A binder at this site on an EthD domain-containing protein from Novosphingobium faced a mixed chemical surface. Methionines and other nonpolar side chains from helices and strands lay alongside asparagines, arginines and a glutamate. Covering such a surface takes water away from both kinds of group, which is generally favorable for the nonpolar ones but costly for any polar group left without a partner.

Target sequence: MIKSVSLLFRNPSLSPEEFRAYWEDVHAPLVKKLLPGLIHYCGSFPVPGADTSPHGEAIDCDGIVELGWPDMATMNRDMASPAFNTPEREASSARLMDISRTKVRIVEQVDVDLGG

Starting binder, a nanobody (VHH): QVQLVESGGGLVQAGGSLRLSCAASGRTDSIFVMGWFRQAPGKERDIVAAITILSDEGYYADSVKGRFTISRDNAKNTVYLQMNSLKPEDTAVYYCNAGNAFGLRVNDPDSWGQGTQVTVSS

All structures were modelled, and whether a mutation strengthened, weakened or maintained binding was decided by computation rather than measurement. Residues were numbered sequentially along each chain, not by an antibody scheme.

## Variant 1: S55G

Predicted affinity rose with S55G in CDR2, and this variant replaced the starting design as the running best. Serine had rested against target N76, which glycine only grazed. Elsewhere, binder F32, V33 and Y59 gained contacts with target M75, A80 and N76, respectively, while Y59 left target P82. Removing the side chain may have let the surrounding binder surface settle closer to the target helix.

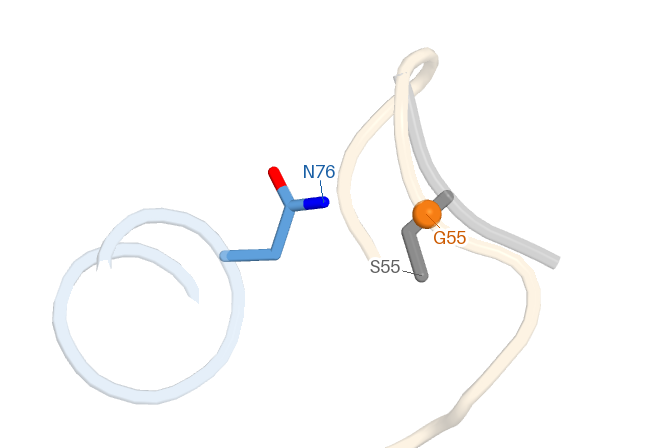
S55G beside target N76, with the old side chain in gray, the new one in orange and target residues in blue. In every panel, a dashed line is a polar contact in that particular model; the discussion ignores those that don't recur across predictions.

## Variant 2: G103N

G103N in CDR3 made predicted binding far weaker than for the running best. Glycine had lightly brushed target M79, F84, N85 and R89. With asparagine, the binder could not be placed reliably, so there were no new contacts to interpret. The loop may have lacked room for a side chain, or needed a backbone conformation that glycine adopts most easily.

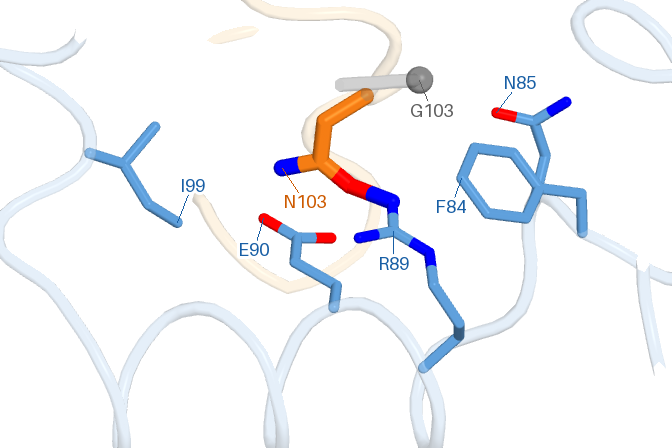
G103N with target F84, N85, R89, E90 and I99.

## Variant 3: N107F

The predicted effect of N107F in CDR3 was strongly negative. Asparagine had contacted target P87 and E90 and hydrogen-bonded to the P87 backbone. Phenylalanine lost that bond, although it kept both contacts and a bond from its own backbone to E90, and also reached target A91. A large nonpolar ring may have been poorly suited to a position beside the charged glutamate.

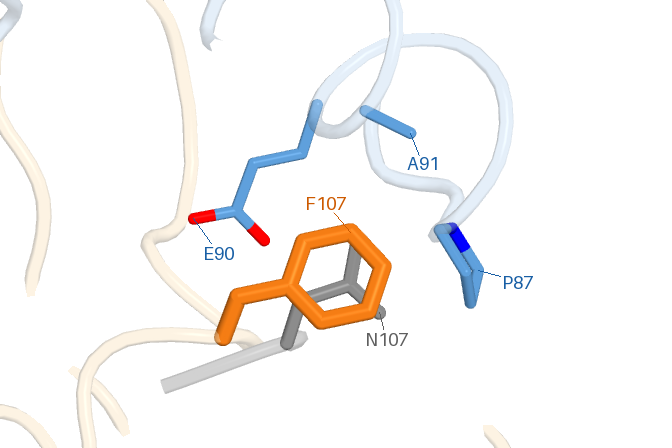
N107F with target P87, E90 and A91.

## Variant 4: F32D

Predicted affinity fell sharply with F32D in CDR1. The phenyl ring had lain against target M75 and M79, whereas aspartate found no lasting partner. Flexible methionine side chains fit well around aromatic rings but offer little to a carboxylate, so lost nonpolar packing was a likely cause. A new contact between binder T52 and target M79 did not compensate.

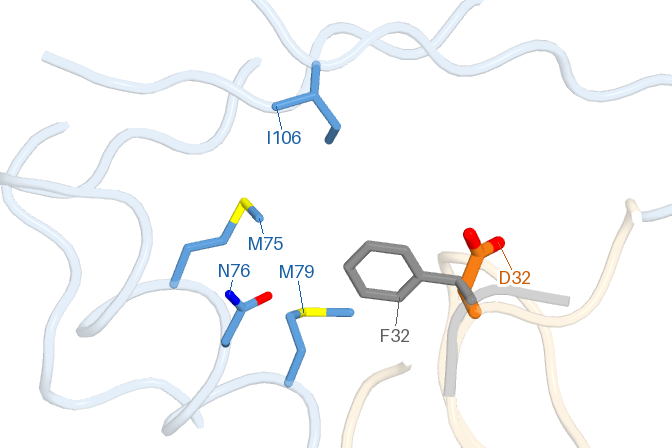
F32D with target M75, N76, M79 and I106.

## Variant 5: F32W

F32W was expected to reduce affinity. Tryptophan contacted target I106 in place of M75 and M79, and binder V33 lost its contact with target A80. Keeping an aromatic ring cost less than introducing aspartate had, but the larger indole apparently could not sit where phenylalanine did.

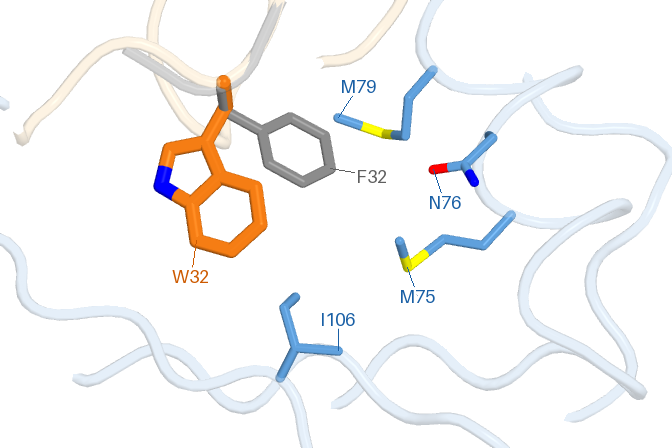
F32W near target M75, N76, M79 and I106.

## Variant 6: F32K

F32K was predicted to destabilize the complex severely. Lysine gave up both target methionines and formed no persistent contact, while binder Y59 shifted from target N76 to S81 and P82. Since either charge had now fared very poorly here, the problem was probably the placement of a charged group at a nonpolar patch, regardless of sign.

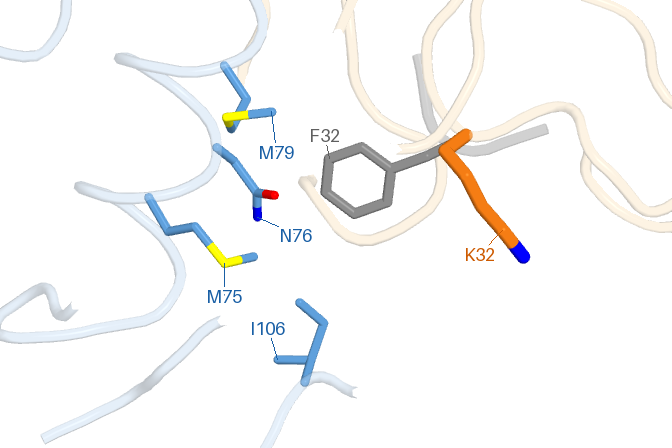
F32K alongside target M75, N76, M79 and I106.

## Variant 7: T52E

With T52E in CDR2, predicted binding was much weaker. Threonine had sat against target N76 and hydrogen-bonded to it, but the glutamate variant yielded no trustworthy model of the complex. A longer, charged side chain plausibly could not reproduce the close fit of a small hydroxyl-bearing one, though size and charge could not be separated as causes.

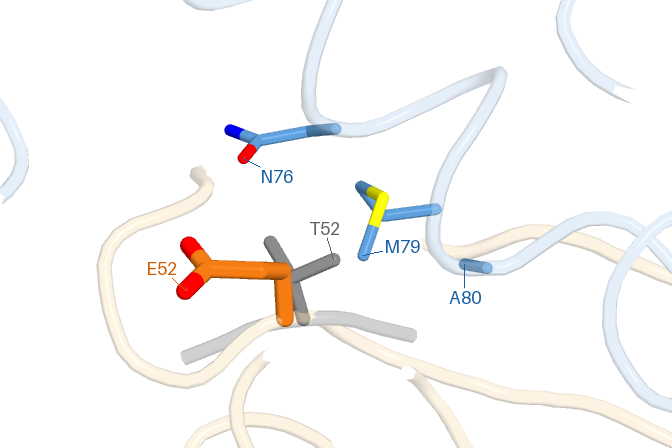
T52E with target N76, M79 and A80.

## Variant 8: L104S

L104S in CDR3 caused a large fall in predicted affinity. Leucine had leaned on target N85 while its backbone hydrogen-bonded to N85 and R89. Serine lay against target I99 instead. Its neighbors changed too: binder F102 lost its backbone bond to target R89 and its contact with target T102, and binder V106 left target P87. This suggested that leucine helped hold the whole loop in position.

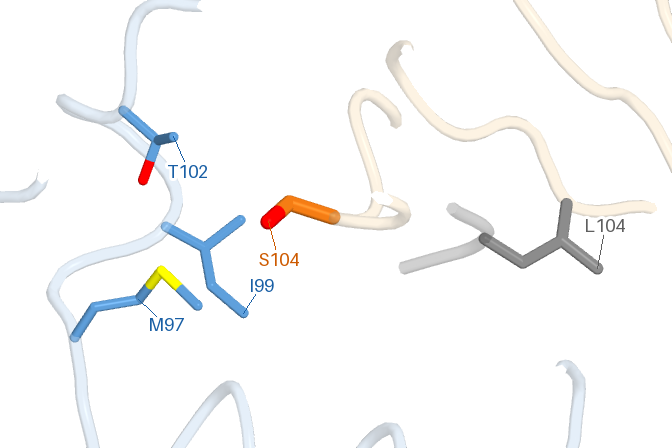
L104S with target M97, I99 and T102, the old binder superimposed on the new pose.

## Variant 9: L54Y

L54Y in CDR2 was expected to enhance affinity, and it joined S55G in the running best. Tyrosine retained leucine's contact with target M72 but not its backbone hydrogen bond to target N76, and binder F32 additionally reached target I106. A broad aromatic face may have suited the methionine better than a branched aliphatic side chain did.

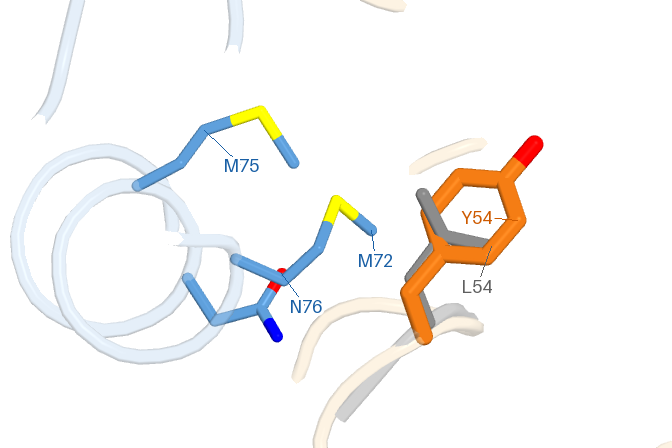
L54Y with target M72, M75 and N76.

## Variant 10: V106T

The predicted effect of V106T in CDR3 was negative. Threonine kept the backbone hydrogen bond to target E90 and added one from its hydroxyl, but lost valine's contact with target P87. Binder N107 also came away from P87, and binder L104 lost its backbone bond to target R89. The added polar interaction apparently did not repay the loss of nonpolar contact with the proline ring.

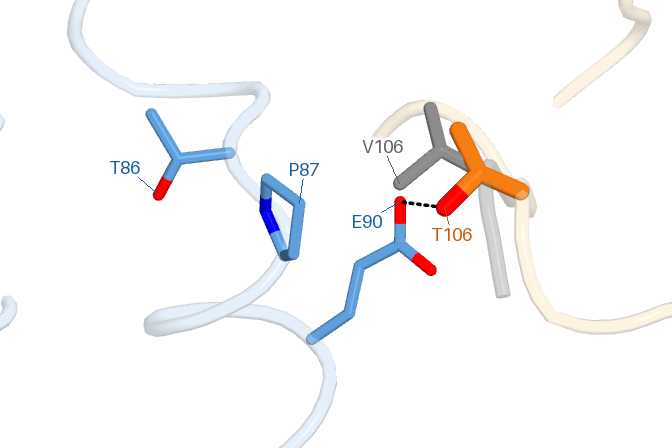
V106T with target T86, P87 and E90.

## Variant 11: A101F

A101F in CDR3 was predicted to stabilize the complex and was carried forward. Alanine had touched only target V104, whereas phenylalanine also reached S4, W69 and I106 on the target's strands and M79 in a helix. Binder Y54 took over from F32 in contacting target I106, and binder N107 gained a hydrogen bond to target E90. Replacing alanine with a larger nonpolar residue may have improved the fit in this mostly hydrophobic region.

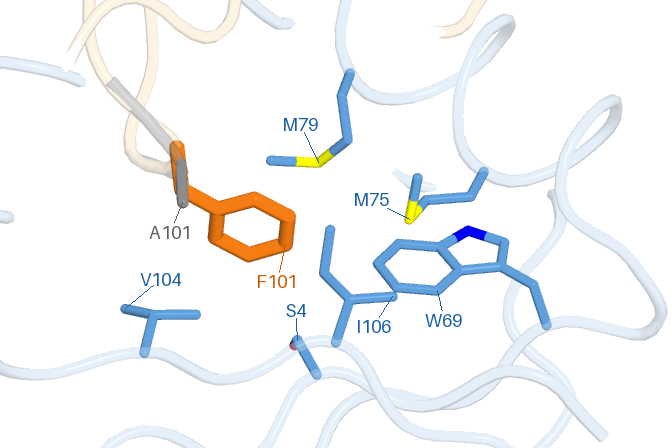
A101F with target S4, W69, M75, M79, V104 and I106.

## Variant 12: I51M

Predicted affinity was essentially unchanged by I51M in CDR2, so the running best kept isoleucine. Both residues made only glancing contact with target A80. Exchanging one nonpolar side chain for another probably mattered little at a position so marginal to the interface.

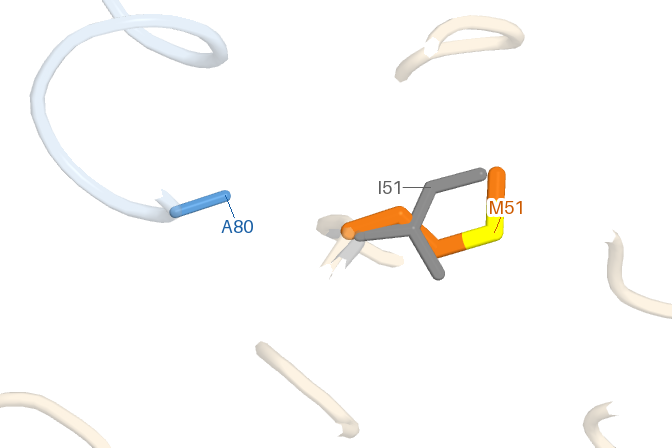
I51M beside target A80.

## Variant 13: Y59N

Predicted binding was stronger with Y59N in CDR2, which entered the running best. Tyrosine had lain across target N76, R77 and A80. Asparagine hydrogen-bonded to the target R77 backbone and contacted A80, S81 and P82. Binder T52 also reached target M79 and binder Y54 regained the backbone bond to N76, although binder V33 left A80. The compact amide may have supplied a well-placed polar bond while letting CDR2 seat more closely.

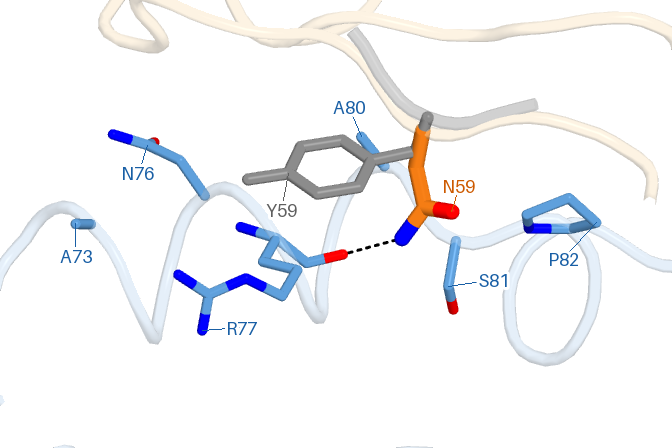
Y59N with target A73, N76, R77, A80, S81 and P82.

## Variant 14: G55L

Predicted affinity fell with G55L. Where glycine had only skimmed target N76, leucine pressed against both A73 and N76, and binder E57 formed a salt bridge with target R77. However, binder T52 lost target M79, and binder Y54 lost target I106 and its backbone bond to N76. With glycine favored over both serine and leucine, a side chain here seemed to make contacts at its neighbors' expense.

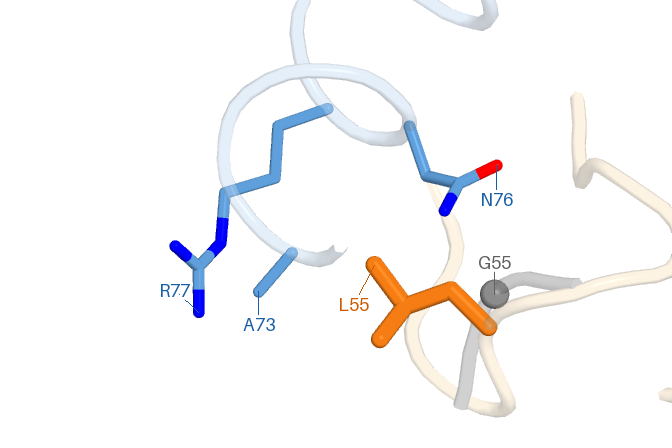
G55L with target A73, N76 and R77.

## Variant 15: F32L

F32L was predicted to destabilize the complex. Although nonpolar, leucine held neither target M75 nor M79 and found no consistent alternative. Binder T52 also lost M79, and binder Y54 lost its backbone bond to target N76. Taken with the aspartate, lysine and tryptophan variants, this suggested that the position depended on the size and flat shape of a phenyl ring as well as its hydrophobicity.

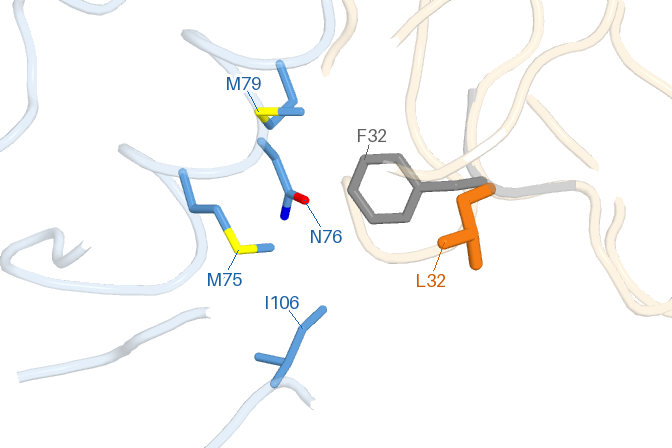
F32L with target M75, N76, M79 and I106.

## Variant 16: L104V

L104V was expected to reduce affinity. As serine had, valine moved from target N85 to I99. Binder F101 and F102 formed new backbone bonds to target R89 and S93, respectively, but binder V106 lost its hold on target P87 and E90, and binder N107 its bond to P87. The loop again appeared to have shifted, implying that a shorter side chain could not stand in for leucine even when nonpolar.

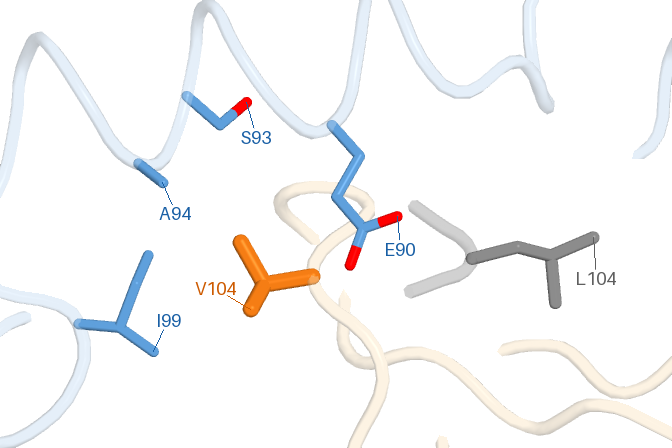
L104V with target E90, S93, A94 and I99, the old binder overlaid on the new pose.

## Variant 17: F101P

The predicted effect of F101P was roughly neutral, and phenylalanine was retained. In the running best, its ring contacted target S4, M79 and V104. Proline kept only V104, and binder Y54 lost target I106. The contacts did not explain this tolerance, which cast doubt on aromatic reach as the reason for the earlier gain over alanine. Proline may have compensated by stiffening the loop.

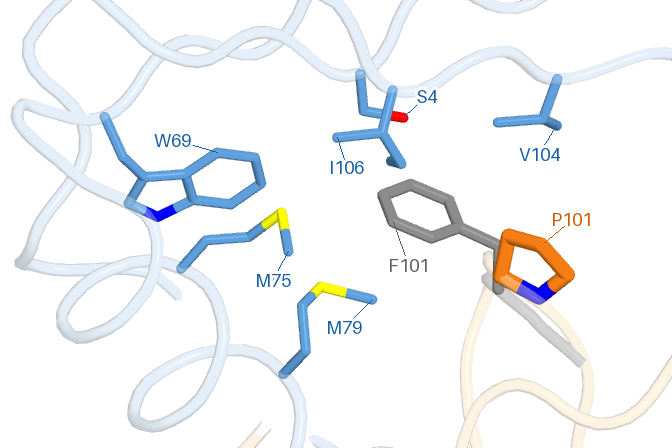
F101P with target S4, W69, M75, M79, V104 and I106.

## Variant 18: N107R

N107R left predicted binding about the same and was not adopted. Arginine lost the hydrogen bond to the target P87 backbone, contacted target P87, E90 and A91, and kept its own backbone bond to E90. Phenylalanine had shown the same pattern in an earlier background and fared far worse, so the lost bond alone was unlikely to explain that result. Polarity near the glutamate seemed the more plausible distinction.

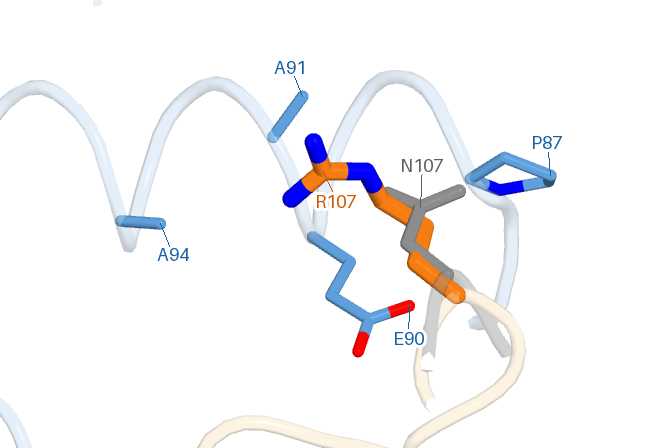
N107R with target P87, E90, A91 and A94.

## Variant 19: Y54F

Predicted affinity held about level with Y54F, and the running best kept tyrosine. Both rings contacted target M72 and I106, and both residues made the backbone hydrogen bond to target N76. The hydroxyl therefore appeared dispensable, pointing to the aromatic ring as the advantage over leucine.

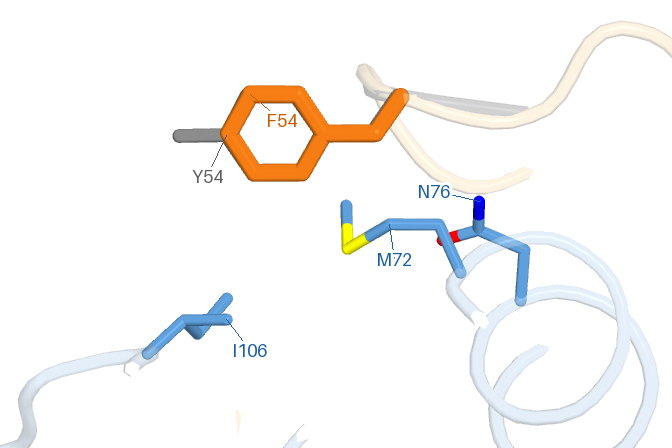
Y54F with target M72, N76 and I106.

## The overall best

The best design was S55G+L54Y+A101F+Y59N. Its predicted binding was far stronger than that of the starting nanobody, and its interface was modelled with confidence.

Final sequence: QVQLVESGGGLVQAGGSLRLSCAASGRTDSIFVMGWFRQAPGKERDIVAAITIYGDEGNYADSVKGRFTISRDNAKNTVYLQMNSLKPEDTAVYYCNAGNFFGLRVNDPDSWGQGTQVTVSS

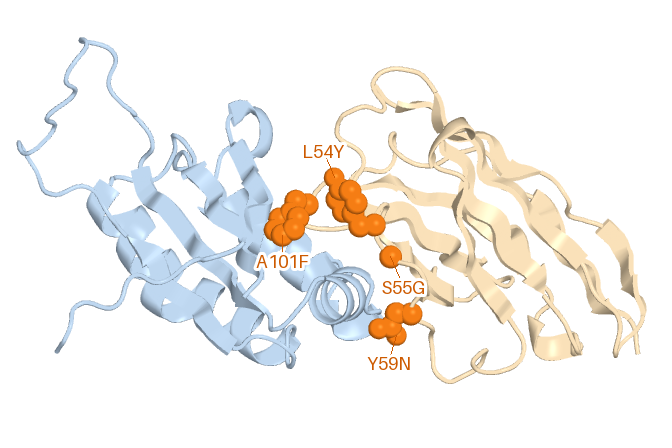
The whole final complex, with the target in pale blue, the binder in pale orange and side chains that differ from the start as orange spheres.

## What the predictions favored

At the target's nonpolar surface, the predictions favored binder phenylalanine at 32 against target M75 and M79, and tyrosine or phenylalanine at 54 against target M72 and I106. Binder position 101, beside target V104, accepted phenylalanine or proline. Binder F102 contacted target S6, L8, M97, T102 and V104, but was never mutated, so its preferences remained untested.

Along the target stretch from N76 to P82, compact binder residues were favored: threonine at 52 and asparagine at 59 for hydrogen bonding, and glycine at 55, apparently for clearance. In CDR3, the predictions favored glycine at 103, leucine at 104 against target N85, valine at 106 against target P87, and a polar residue, asparagine or arginine, at 107 beside target E90.

The binder changes most to be avoided, by predicted affinity, were a charge at 32, glutamate at 52, asparagine at 103, serine at 104 and phenylalanine at 107. Smaller but clear penalties came with tryptophan or leucine at 32, leucine at 55, valine at 104 and threonine at 106, several of which made new contacts while displacing those of their neighbors.